The target is a thioredoxin family protein from a Thermoplasmatota archaeon.

Target sequence (residues written without a prefix): MSAEEKPQVSIDFIYSDTCPDCPPARKTVERVTEDMEDVEVNYHKPKDVPDMVTEYGITHVPTIIIDDEVSFVEQVNDKELKDRIEEKL

Starting antibody Fv (heavy chain H: and light chain L:, each numbered sequentially): VH: QVHLVQSGSELKKPGASVKVSCKASGYGANLQAAKWVRQAPGQGLEWMGWIHALLDKPAYAQGFTGRFVFSLDTSVDTAFLEISSLKTEDTGIYYCATTTSIRLPNGSVRADGLGVWGRGTLVTVSS VL: QSVLTQPPSASGTPGQSVNISCSGSSSNIGSKYVYWYQQLPGTAPKLLIYRNNNRFSGVPDRFSGSKSDTSASLAISGLRSEDEADYYCATYDSSLKLQLFGGGTKLTVL

Folding the sequences together gives this model.
């Protein structure tokens, strides 16, 4: 543990195997978070998380949820993702 | 600018069936889910449930697990609500709604919640 | 009888402020985002407040939302006659695994 307790940021990435926007978005998430040890990324298909789909009203993929907030849908770039994660750290 | 266009009002007798349509139209329309809300005369909003193209089956709120059937045809961006064996207490306005309308071009979500609503379909069931 | 409890009515005069409460529990308001909807007479509901305290596009700044513990509040300052409407809080309940609407509050502007 660090000398200060920091909240761990949790990212939930909702995707499907046939989604054309999902591979580039996933690569962005992997690239941005690869050196961020305070960030946990979980990848889900909608069928595996029906309660989450219902709670967040997930209508399109990819959907990126950062600490219980739907933050990006379909598109994401490195700068916007990094900025949003850092707001939560 | 996505809009939800609902079918016109219906007058039915008890025991009949009704099918309400909800079509997404406008630039960038891509209806993948619809949420259904009922409002009986003089009453509040009642969550009925929803349908999503990415889930195996629709989700129905308690009290709507029987005579109410949601379906979705993504090829024409249209959601449907079918009510069978109509009862007089089914009289009300049926709204469809979705969250597909408000995002920044970079994918950032600006708002969520039920941001796009149809105008509602009045279903009147009387003898 | 709604899980989310709102007063059935509220009133004020033009220029006054009014608060509309929404009481819930730890499984809903206490842990989940709260949304507010306005329904003008004879029209569909429209989103007013999302994620507790954010105004939806086009909503005047005299509308504001807040929450504390297991209760939420919609505040309307500088009341105008066009604010006469029904107001609904909404949230998700993790125990019931359901979306919820409050029972609604009819606001009269006298």
């Amino acid at each position: 543990m660090s000398a200060e307790e920091k909240p761990q940021v949790s990212i939930d990435f909702i995707y499907s195997d046939t989604c054309p926007d999902c591979p580039p978005a996933r690569k962005t998430v992997e690239r941005v978070t690869e050196d961020m040890e305070d960030v946990e990324v979980n990848y889900h298909k909608p069928k595996d998380v029906p309660d989450m789909v219902t709670e967040y009203g997930i209508t399109h993929v990819p959907t990126i949820i950062i600490d219980d907030e739907v933050s990006f849908v379909e598109q994401v770039n490195d700068k916007e993702l990094k900025d949003r994660i850092e707001e939560k750290l | 600018q996505v809009h939800l266009v609902q079918s016109g009002s219906e007058l039915k007798k008890p025991g009949a069936s009704v099918k309400v349509s909800c079509k997404a139209s406008g630039y960038g329309a891509n209806l993948q889910a619809a949420k259904w809300v009922r409002q009986a005369p003089g009453q509040g909003l009642e969550w009925m449930g929803w349908i999503h193209a990415l889930l195996d089956k629709p989700a129905y709120a308690q009290g709507f697990t029987g005579r109410f059937v949601f379906s979705l045809d993504t090829s024409v961006d249209t959601a449907f609500l079918e009510i069978s064996s109509l009862k007089t207490e089914d009289t009300g306005i049926y709204y469809c709604a979705t969250t597909t309308s408000i995002r920044l071009p970079n994918g950032s979500v600006r708002a969520d919640g039920l941001g796009v609503w149809g105008r509602g379909t009045l279903v009147t069931v009387s003898s | 009888q709604s899980v989310l409890t709102q007063p059935p009515s509220a009133s004020g005069t033009p220029g006054q402020s009014v608060n509309i409460s929404c009481s819930g529990s730890s499984s809903n308001i206490g842990s989940k985002y709260v949304y507010w909807y306005q329904q003008l007479p004879g029209t569909a509901p429209k989103l007013l407040i999302y994620r507790n305290n954010n105004r939806f596009s086009g909503v005047p700044d005299r509308f504001s939302g807040s929450k504390s513990d297991t209760s939420a509040s919609l505040a309307i300052s500088g009341l105008r006659s066009e604010d006469e409407a029904d107001y609904y809080c909404a949230t998700y309940d993790s125990s019931l695994k359901l979306q919820l609407f409050g029972g609604g509050t009819k606001l009269t502007v006298l």

All structures, and all verdicts on whether a change helps, harms or maintains binding, come from computation rather than measurement.

The first mutant combines H:Arg103Asp, H:Gly107Asp and H:Val109Ile in CDR-H3. H:Arg103 touches Val73 and forms a salt bridge with Glu74, while H:Gly107 makes a backbone hydrogen bond with Val73. H:Val109 lies along the strand from Val70 to Val73, pairing its backbone with Ser71. The mutant ranks worse than the starting design, which remains the incumbent. No reliable bound structure emerges, though an acid in place of the arginine would plausibly repel Glu74.

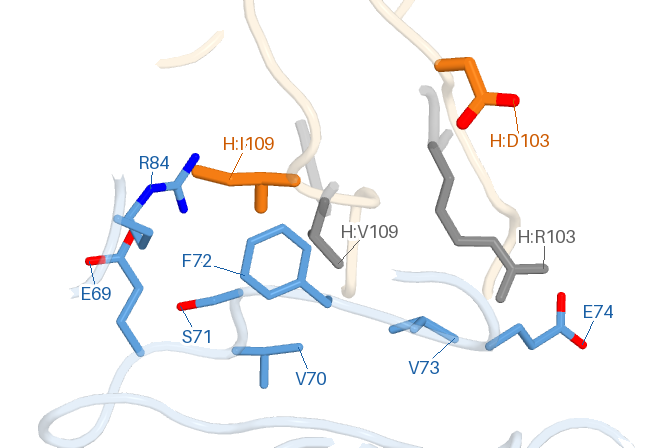
H:Val109Ile and H:Arg103Asp beside Glu69 to Glu74, with old side chains in gray, new ones in orange and target residues in blue. These views use one predicted model apiece and draw its polar contacts as dashes; only those that persist from model to model count as bonds in the text.

In CDR-H2, H:Leu55Phe alters a residue resting on Pro46 and Val53, and H:Asp56Lys replaces the salt-bridge partner of Lys47. Predicted affinity decreases sharply, and the model cannot place the antibody with confidence. Setting a lysine opposite Lys47 is a likely cause, although the larger ring may also fit poorly.

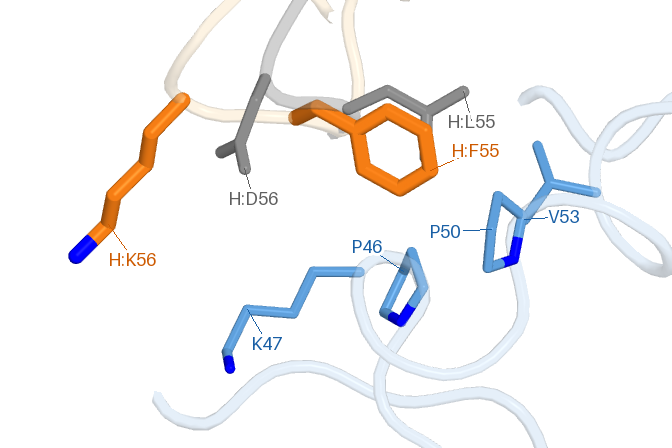
H:Leu55Phe and H:Asp56Lys with Pro46, Lys47, Pro50 and Val53.

Next come H:Trp50Met in CDR-H2 and H:Ser101Ile in CDR-H3. The tryptophan covers Val53, Thr54 and Gly57, whereas the serine has no lasting contact. This mutant ranks far better and becomes the incumbent. H:Met50 keeps only Thr54, and H:Ile101 meets Val73. Elsewhere, H:Gln32 leaves His60 and L:Tyr92 leaves Thr54. The new hydrophobic contact may help, as may a more flexible side chain against the target helix, but their shares cannot be separated.

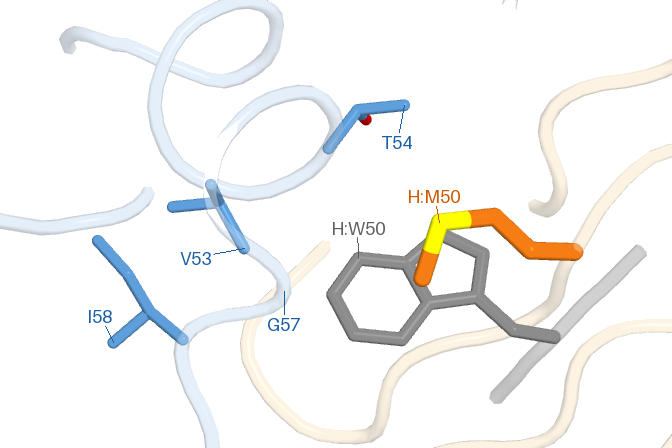
H:Trp50Met with Val53, Thr54, Gly57 and Ile58.

H:Asn106Phe and H:Gly107Phe put adjacent rings into CDR-H3, where the asparagine touches Glu80 and the glycine hydrogen-bonds to the Val73 backbone. The pair is predicted to weaken binding. H:Phe106 still touches Glu80, but H:Phe107 lies against Gln75 without the backbone bond, and H:Arg103 slips off Val73. The loop may need glycine's flexibility here, and polar neighbors offer the rings little in return.

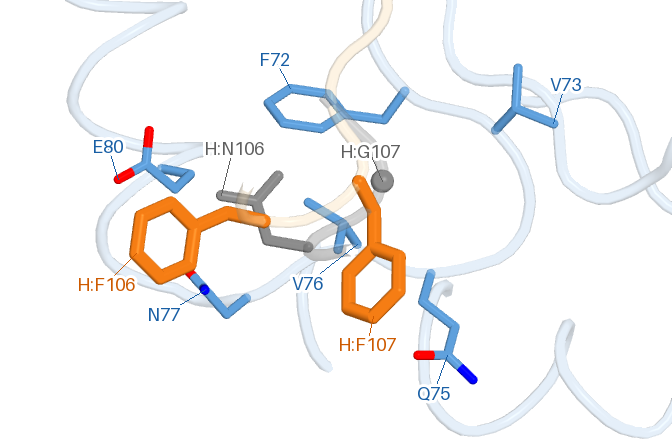
H:Gly107Phe and H:Asn106Phe near Val73, Gln75 and Glu80.

H:Leu55Tyr, H:Arg103Ser and L:Tyr33Arg affect separate loops. In the incumbent, the leucine contacts Pro50 and Val53, the arginine touches Val73 and pairs with Glu74, and the CDR-L1 tyrosine lies against Glu69. The mutant is predicted to bind much worse. Without a dependable model of the complex, the loss of the Glu74 charge partner and the ring at H:55 are only suspects.

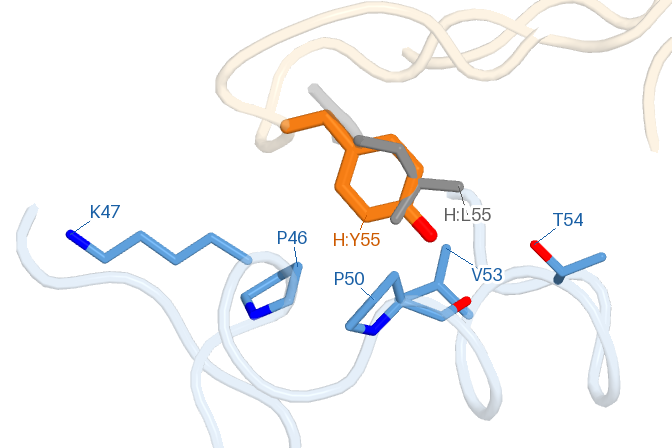
H:Leu55Tyr with Pro46, Lys47, Pro50, Val53 and Thr54.

H:Lys35Gly removes a CDR-H1 side chain that just grazes Thr54, while H:Val109Arg replaces the valine lying along Val70 to Val73. Predicted affinity decreases. H:Gly35 makes no contact, and H:Arg109 forms a salt bridge with Glu74 and a backbone bond with Val73 instead of Ser71. H:Met50 also loses Thr54, and H:His52 loses Ile58. The new charge pair apparently cannot repay the lost packing.

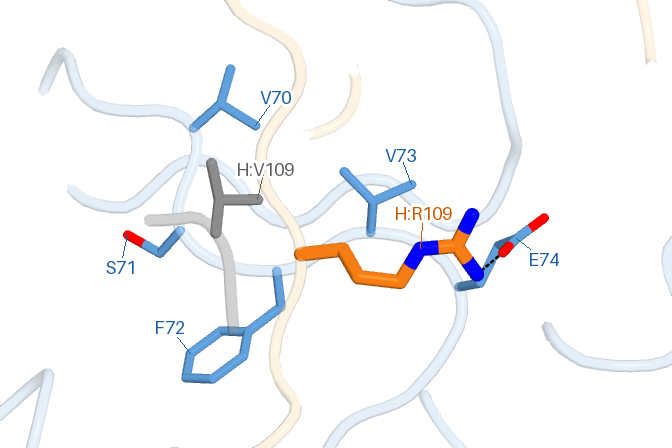
H:Val109Arg beside Val70 to Glu74.

The next mutant pairs H:His52Ser in CDR-H2 with L:Tyr92Trp in CDR-L3. The histidine touches Val53 and Ile58 and hydrogen-bonds to the Ile58 backbone, and the tyrosine contacts Glu55. Predicted affinity increases, making this the incumbent. H:Ser52 hardly reaches the target, but H:Leu54 now settles on Ile58 and Thr59, and H:Gln32 on Thr59, although H:Val109 loses Val73. L:Trp92 spreads across Asp51, Thr54 and Glu55 and hydrogen-bonds to Glu55. An indole offers both a broad face and an NH donor, which probably suits this acidic helix.

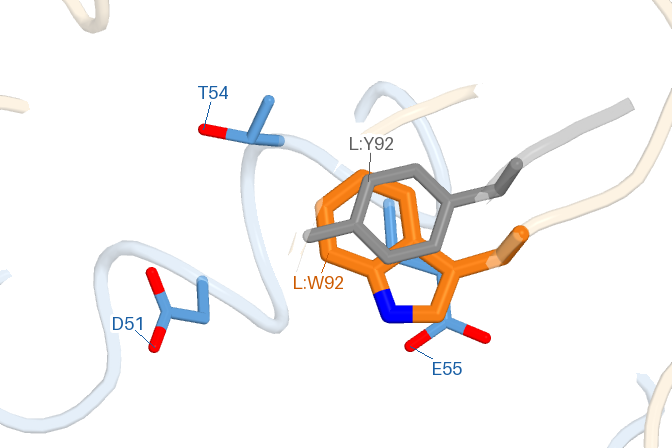
L:Tyr92Trp with Asp51, Thr54 and Glu55.

H:Gly113Asn in CDR-H3, L:Phe56His in CDR-L2 and L:Gln99Trp in CDR-L3 all change residues with no persistent target contact in the incumbent. Together they are predicted to strengthen binding, and all are carried forward. L:Trp99 rests on Glu55 and hydrogen-bonds to the backbone of Thr54 and Glu55. H:Asn113 touches Gly57, while L:His56 stays out of contact. H:Thr99 gains a bond to the Gly57 backbone, and H:Val109 and H:Ala111 pick up Val73 and Val70, respectively, though H:Arg103 leaves Val73 and H:Ala59 leaves Thr54. The benefit plausibly comes from engaging exposed backbone where the helix ends.

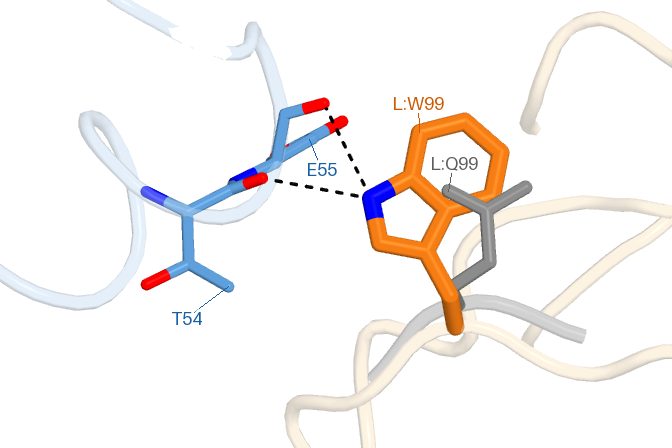
L:Gln99Trp with Thr54 and Glu55.

Within CDR-H3, H:Thr99Ser trims the residue that touches and hydrogen-bonds to Gly57, and H:Arg103Val replaces the partner of Glu74. The mutant ranks far worse. H:Ser99 only brushes Gly57, and H:Val103 has no stable contact. The H:Asp56 salt bridge to Lys47 and the L:Tyr33 contacts with Glu69 also vanish, suggesting that losing these polar anchors unsettles the wider interface.

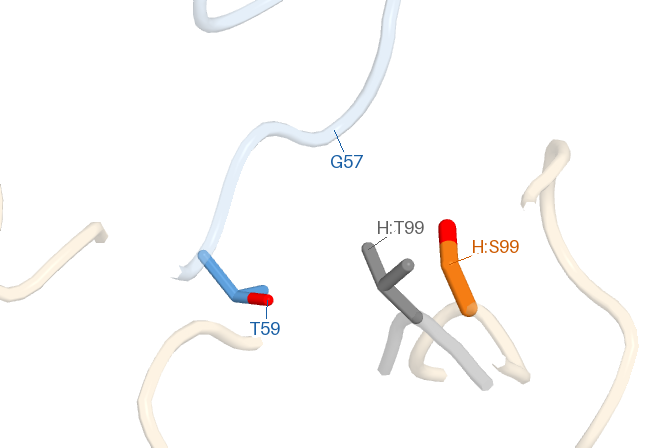
H:Thr99Ser with Gly57 and Thr59.

H:Ser52Arg and H:Leu55Trp enlarge neighboring CDR-H2 residues. The serine sits at the edge of contact with Val53 and Ile58, and the leucine covers Pro46, Pro50 and Val53. A large decrease in predicted affinity follows. H:Arg52 touches Val53, and H:Trp55 contacts Pro46, Val53, Ile58 and Val61, but H:Asp56 loses its salt bridge and H:Thr99 its packing on Gly57. The ring may displace the loop, and the arginine brings a charge to a hydrophobic patch.

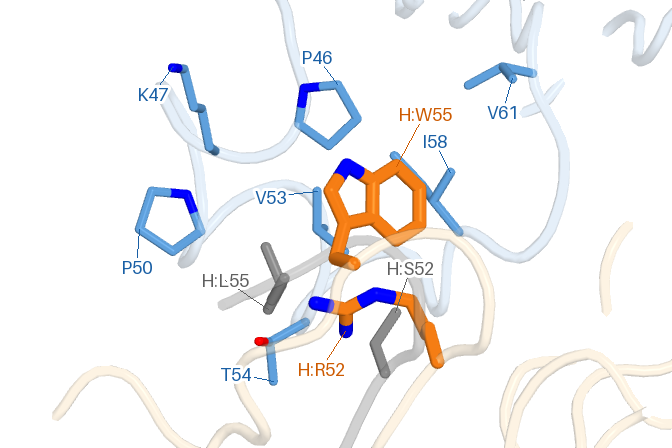
H:Leu55Trp and H:Ser52Arg near Pro46, Lys47, Val53, Ile58 and Val61.

Another mutant changes that same marginal serine with H:Ser52Trp and adds H:Ser108Asn and L:Tyr33Lys. H:Ser108 touches Phe72, while L:Tyr33 contacts Asp68 and hydrogen-bonds to Glu69. Predicted affinity is essentially unchanged, so the incumbent stays. H:Trp52 spans Pro46, Val53 and Ile58 to Val61, H:Asn108 adds a hydrogen bond to Arg84, and L:Lys33 pairs with Asp68. However, H:Leu54 gives up Ile58 and Thr59, so the tryptophan may largely take over surface that was already covered.

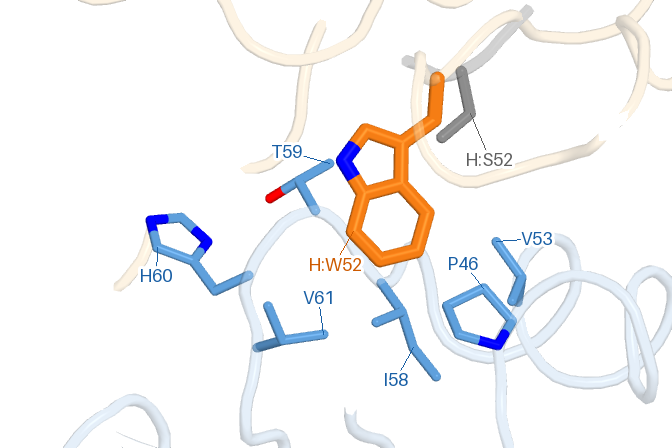
H:Ser52Trp with Pro46, Val53 and Ile58 to Val61.

L:Trp92Tyr and L:Trp99Gln restore the original CDR-L3, removing the indoles that contact Asp51, Thr54 and Glu55. The mutant is predicted to bind worse. L:Tyr92 retains only Glu55, and L:Gln99 disengages. H:Ile101 also loses Val73, and L:Tyr33 its bond to Glu69. This supports the value of the tryptophans as a pair without showing which matters more.

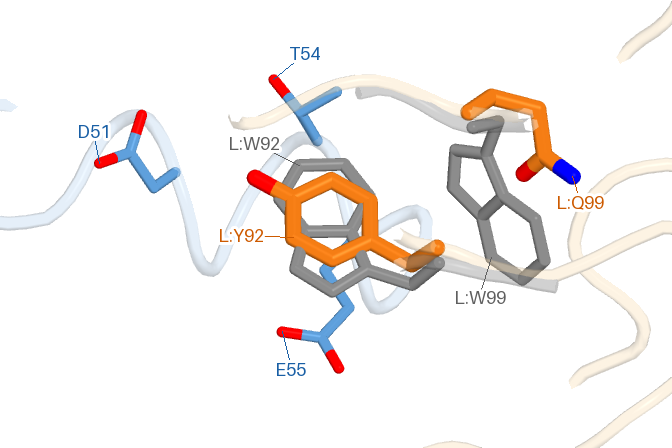
L:Trp92Tyr and L:Trp99Gln with Asp51, Thr54 and Glu55.

H:Lys35Arg and H:Arg110Lys preserve charge at residues that only skim Gly57 and Val70, respectively. The mutant ranks worse. H:Arg35 hydrogen-bonds to the Thr54 backbone and H:Asn113 to that of Glu55, while H:Lys110 grazes Glu69. Meanwhile H:Thr99 stops packing against Gly57, and L:Tyr33 leaves Glu69. Those losses may outweigh the new bonds, though the contacts give no clear explanation.

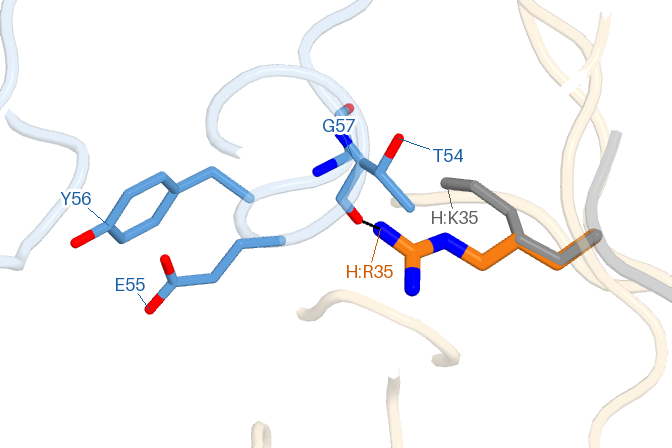
H:Lys35Arg beside Thr54 to Gly57.

H:Asp56Ser, H:Asn113Lys and L:Trp99Phe replace, in turn, the partner of Lys47, a contact with Gly57 and the indole bonded to the Thr54 and Glu55 backbone. They are predicted to weaken binding greatly. H:Ser56 and L:Phe99 both lose touch with the target. H:Lys113 reaches Tyr56 and the Glu55 backbone, and CDR-L1 gains bonds to Asp68 and Lys88, but H:Thr99 leaves Gly57 and H:Ile101 leaves Val73. Serine lacks the charge and phenylalanine the donor, which probably accounts for part of the loss.

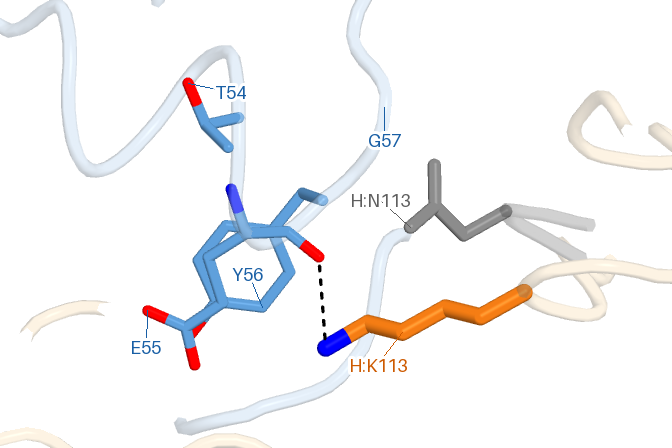
H:Asn113Lys beside Thr54 to Gly57.

H:Val109Leu lengthens the residue lying along the target strand, and L:Trp99Arg exchanges the indole at Thr54 and Glu55 for a charged side chain. Predicted affinity decreases steeply. H:Leu109 keeps only Val73 and loses the backbone pairing with Ser71. L:Arg99 bonds to the Glu55 backbone without the indole's packing. H:Ile101 leaves Val73, and the H:Arg103 salt bridge breaks. Valine's compact shape and preference for extended backbone may be what this strand requires.

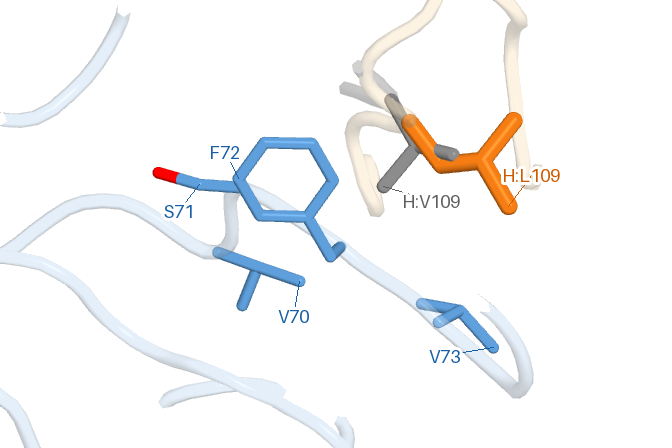
H:Val109Leu beside Val70 to Val73.

H:Thr99Trp and L:Trp99Phe alter the heavy-chain residue bonded to Gly57 and the light-chain residue bonded to Thr54 and Glu55. This mutant ranks far worse. H:Trp99 keeps the Gly57 bond and adds Ile58, but L:Phe99 again makes no lasting contact. Despite new contacts with His60, H:Val109 lifts off Val70 and Ser71, and L:Tyr33 loses its Glu69 bond. Crowding at the base of CDR-H3 may compound the missing light-chain donor.

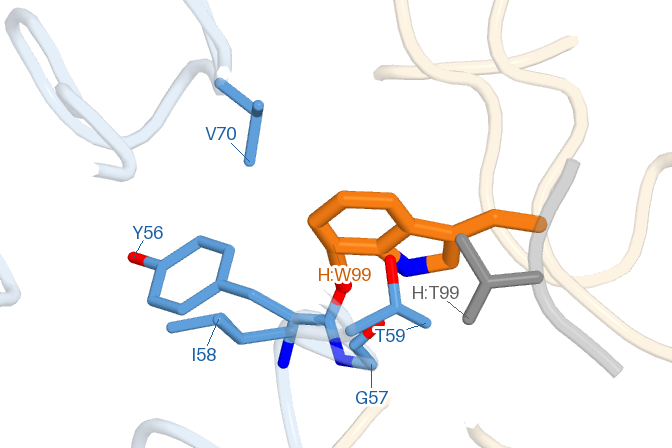
H:Thr99Trp with Tyr56 to Thr59 and Val70.

H:Ala59Gly removes a glancing CDR-H2 contact with Thr54, and H:Ser108Trp enlarges the CDR-H3 residue touching Phe72. The mutant ranks about level with the incumbent and is not kept. H:Gly59 makes no contact, while H:Trp108 adds Asp83, Arg84, Glu87 and a hydrogen bond to the Glu80 backbone. H:Val109 loses Val70 and Ser71, and L:Trp99 its Glu55 backbone bond, so gains at the rim seem to be offset nearer the center.

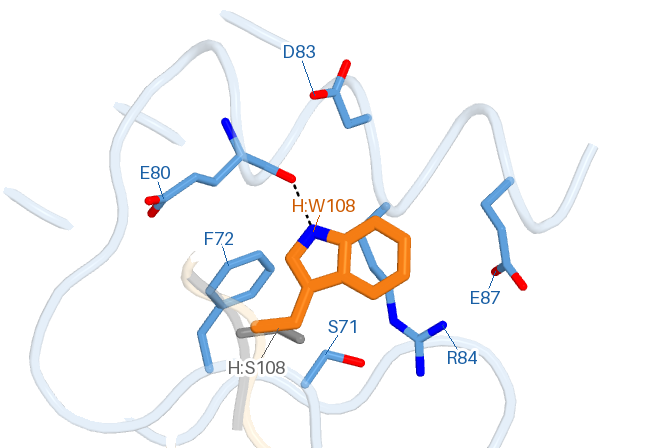
H:Ser108Trp near Phe72, Glu80, Asp83, Arg84 and Glu87.

The best design overall carries H:Trp50Met, H:His52Ser, H:Ser101Ile, H:Gly113Asn, L:Phe56His, L:Tyr92Trp and L:Gln99Trp. It ranks far better than the start, and its interface is predicted with confidence.

Final sequence: VH: QVHLVQSGSELKKPGASVKVSCKASGYGANLQAAKWVRQAPGQGLEWMGMISALLDKPAYAQGFTGRFVFSLDTSVDTAFLEISSLKTEDTGIYYCATTTIIRLPNGSVRADNLGVWGRGTLVTVSS VL: QSVLTQPPSASGTPGQSVNISCSGSSSNIGSKYVYWYQQLPGTAPKLLIYRNNNRHSGVPDRFSGSKSDTSASLAISGLRSEDEADYYCATWDSSLKLWLFGGGTKLTVL

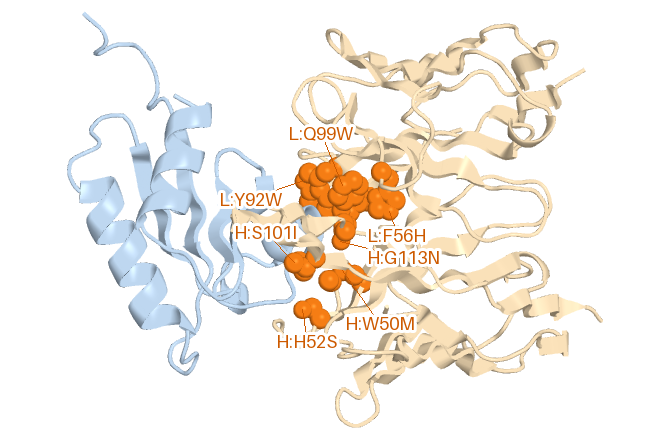
The whole final complex, with the target in pale blue, the binder in pale orange and side chains that differ from the start as orange spheres.

Because every mutant changes several residues, preferences at single positions remain inferences. Along the Val70 to Val73 strand, the predictions favor compact hydrophobic side chains, with valine at H:109 pairing with the Ser71 backbone and isoleucine at H:101 against Val73. At the helix bearing Asp51, Thr54 and Glu55, they favor tryptophans at L:92 and L:99, which combine packing with hydrogen bonding, and methionine at H:50. Threonine at H:99 and asparagine at H:113 suit Gly57, while leucines at H:54 and H:55 cover the patch around Pro46, Val53 and Ile58.

Around this core, the predictions favor complementary charges: aspartate at H:56 for Lys47 and arginine at H:103 for Glu74. L:Lys32, L:Arg51 and L:Lys97 also pair with Glu55, Glu69 and Asp51, respectively, although they were never varied. The changes to avoid are those that recur in worse-ranked mutants: breaking the Lys47 or Glu74 salt bridge, putting a ring at H:55, and replacing H:Lys35, H:Thr99, H:Gly107, H:Val109 or L:Trp99. Extra bulk at H:52 or H:108 can be tolerated but brings no predicted gain in these mutants, where new contacts come at the expense of existing ones.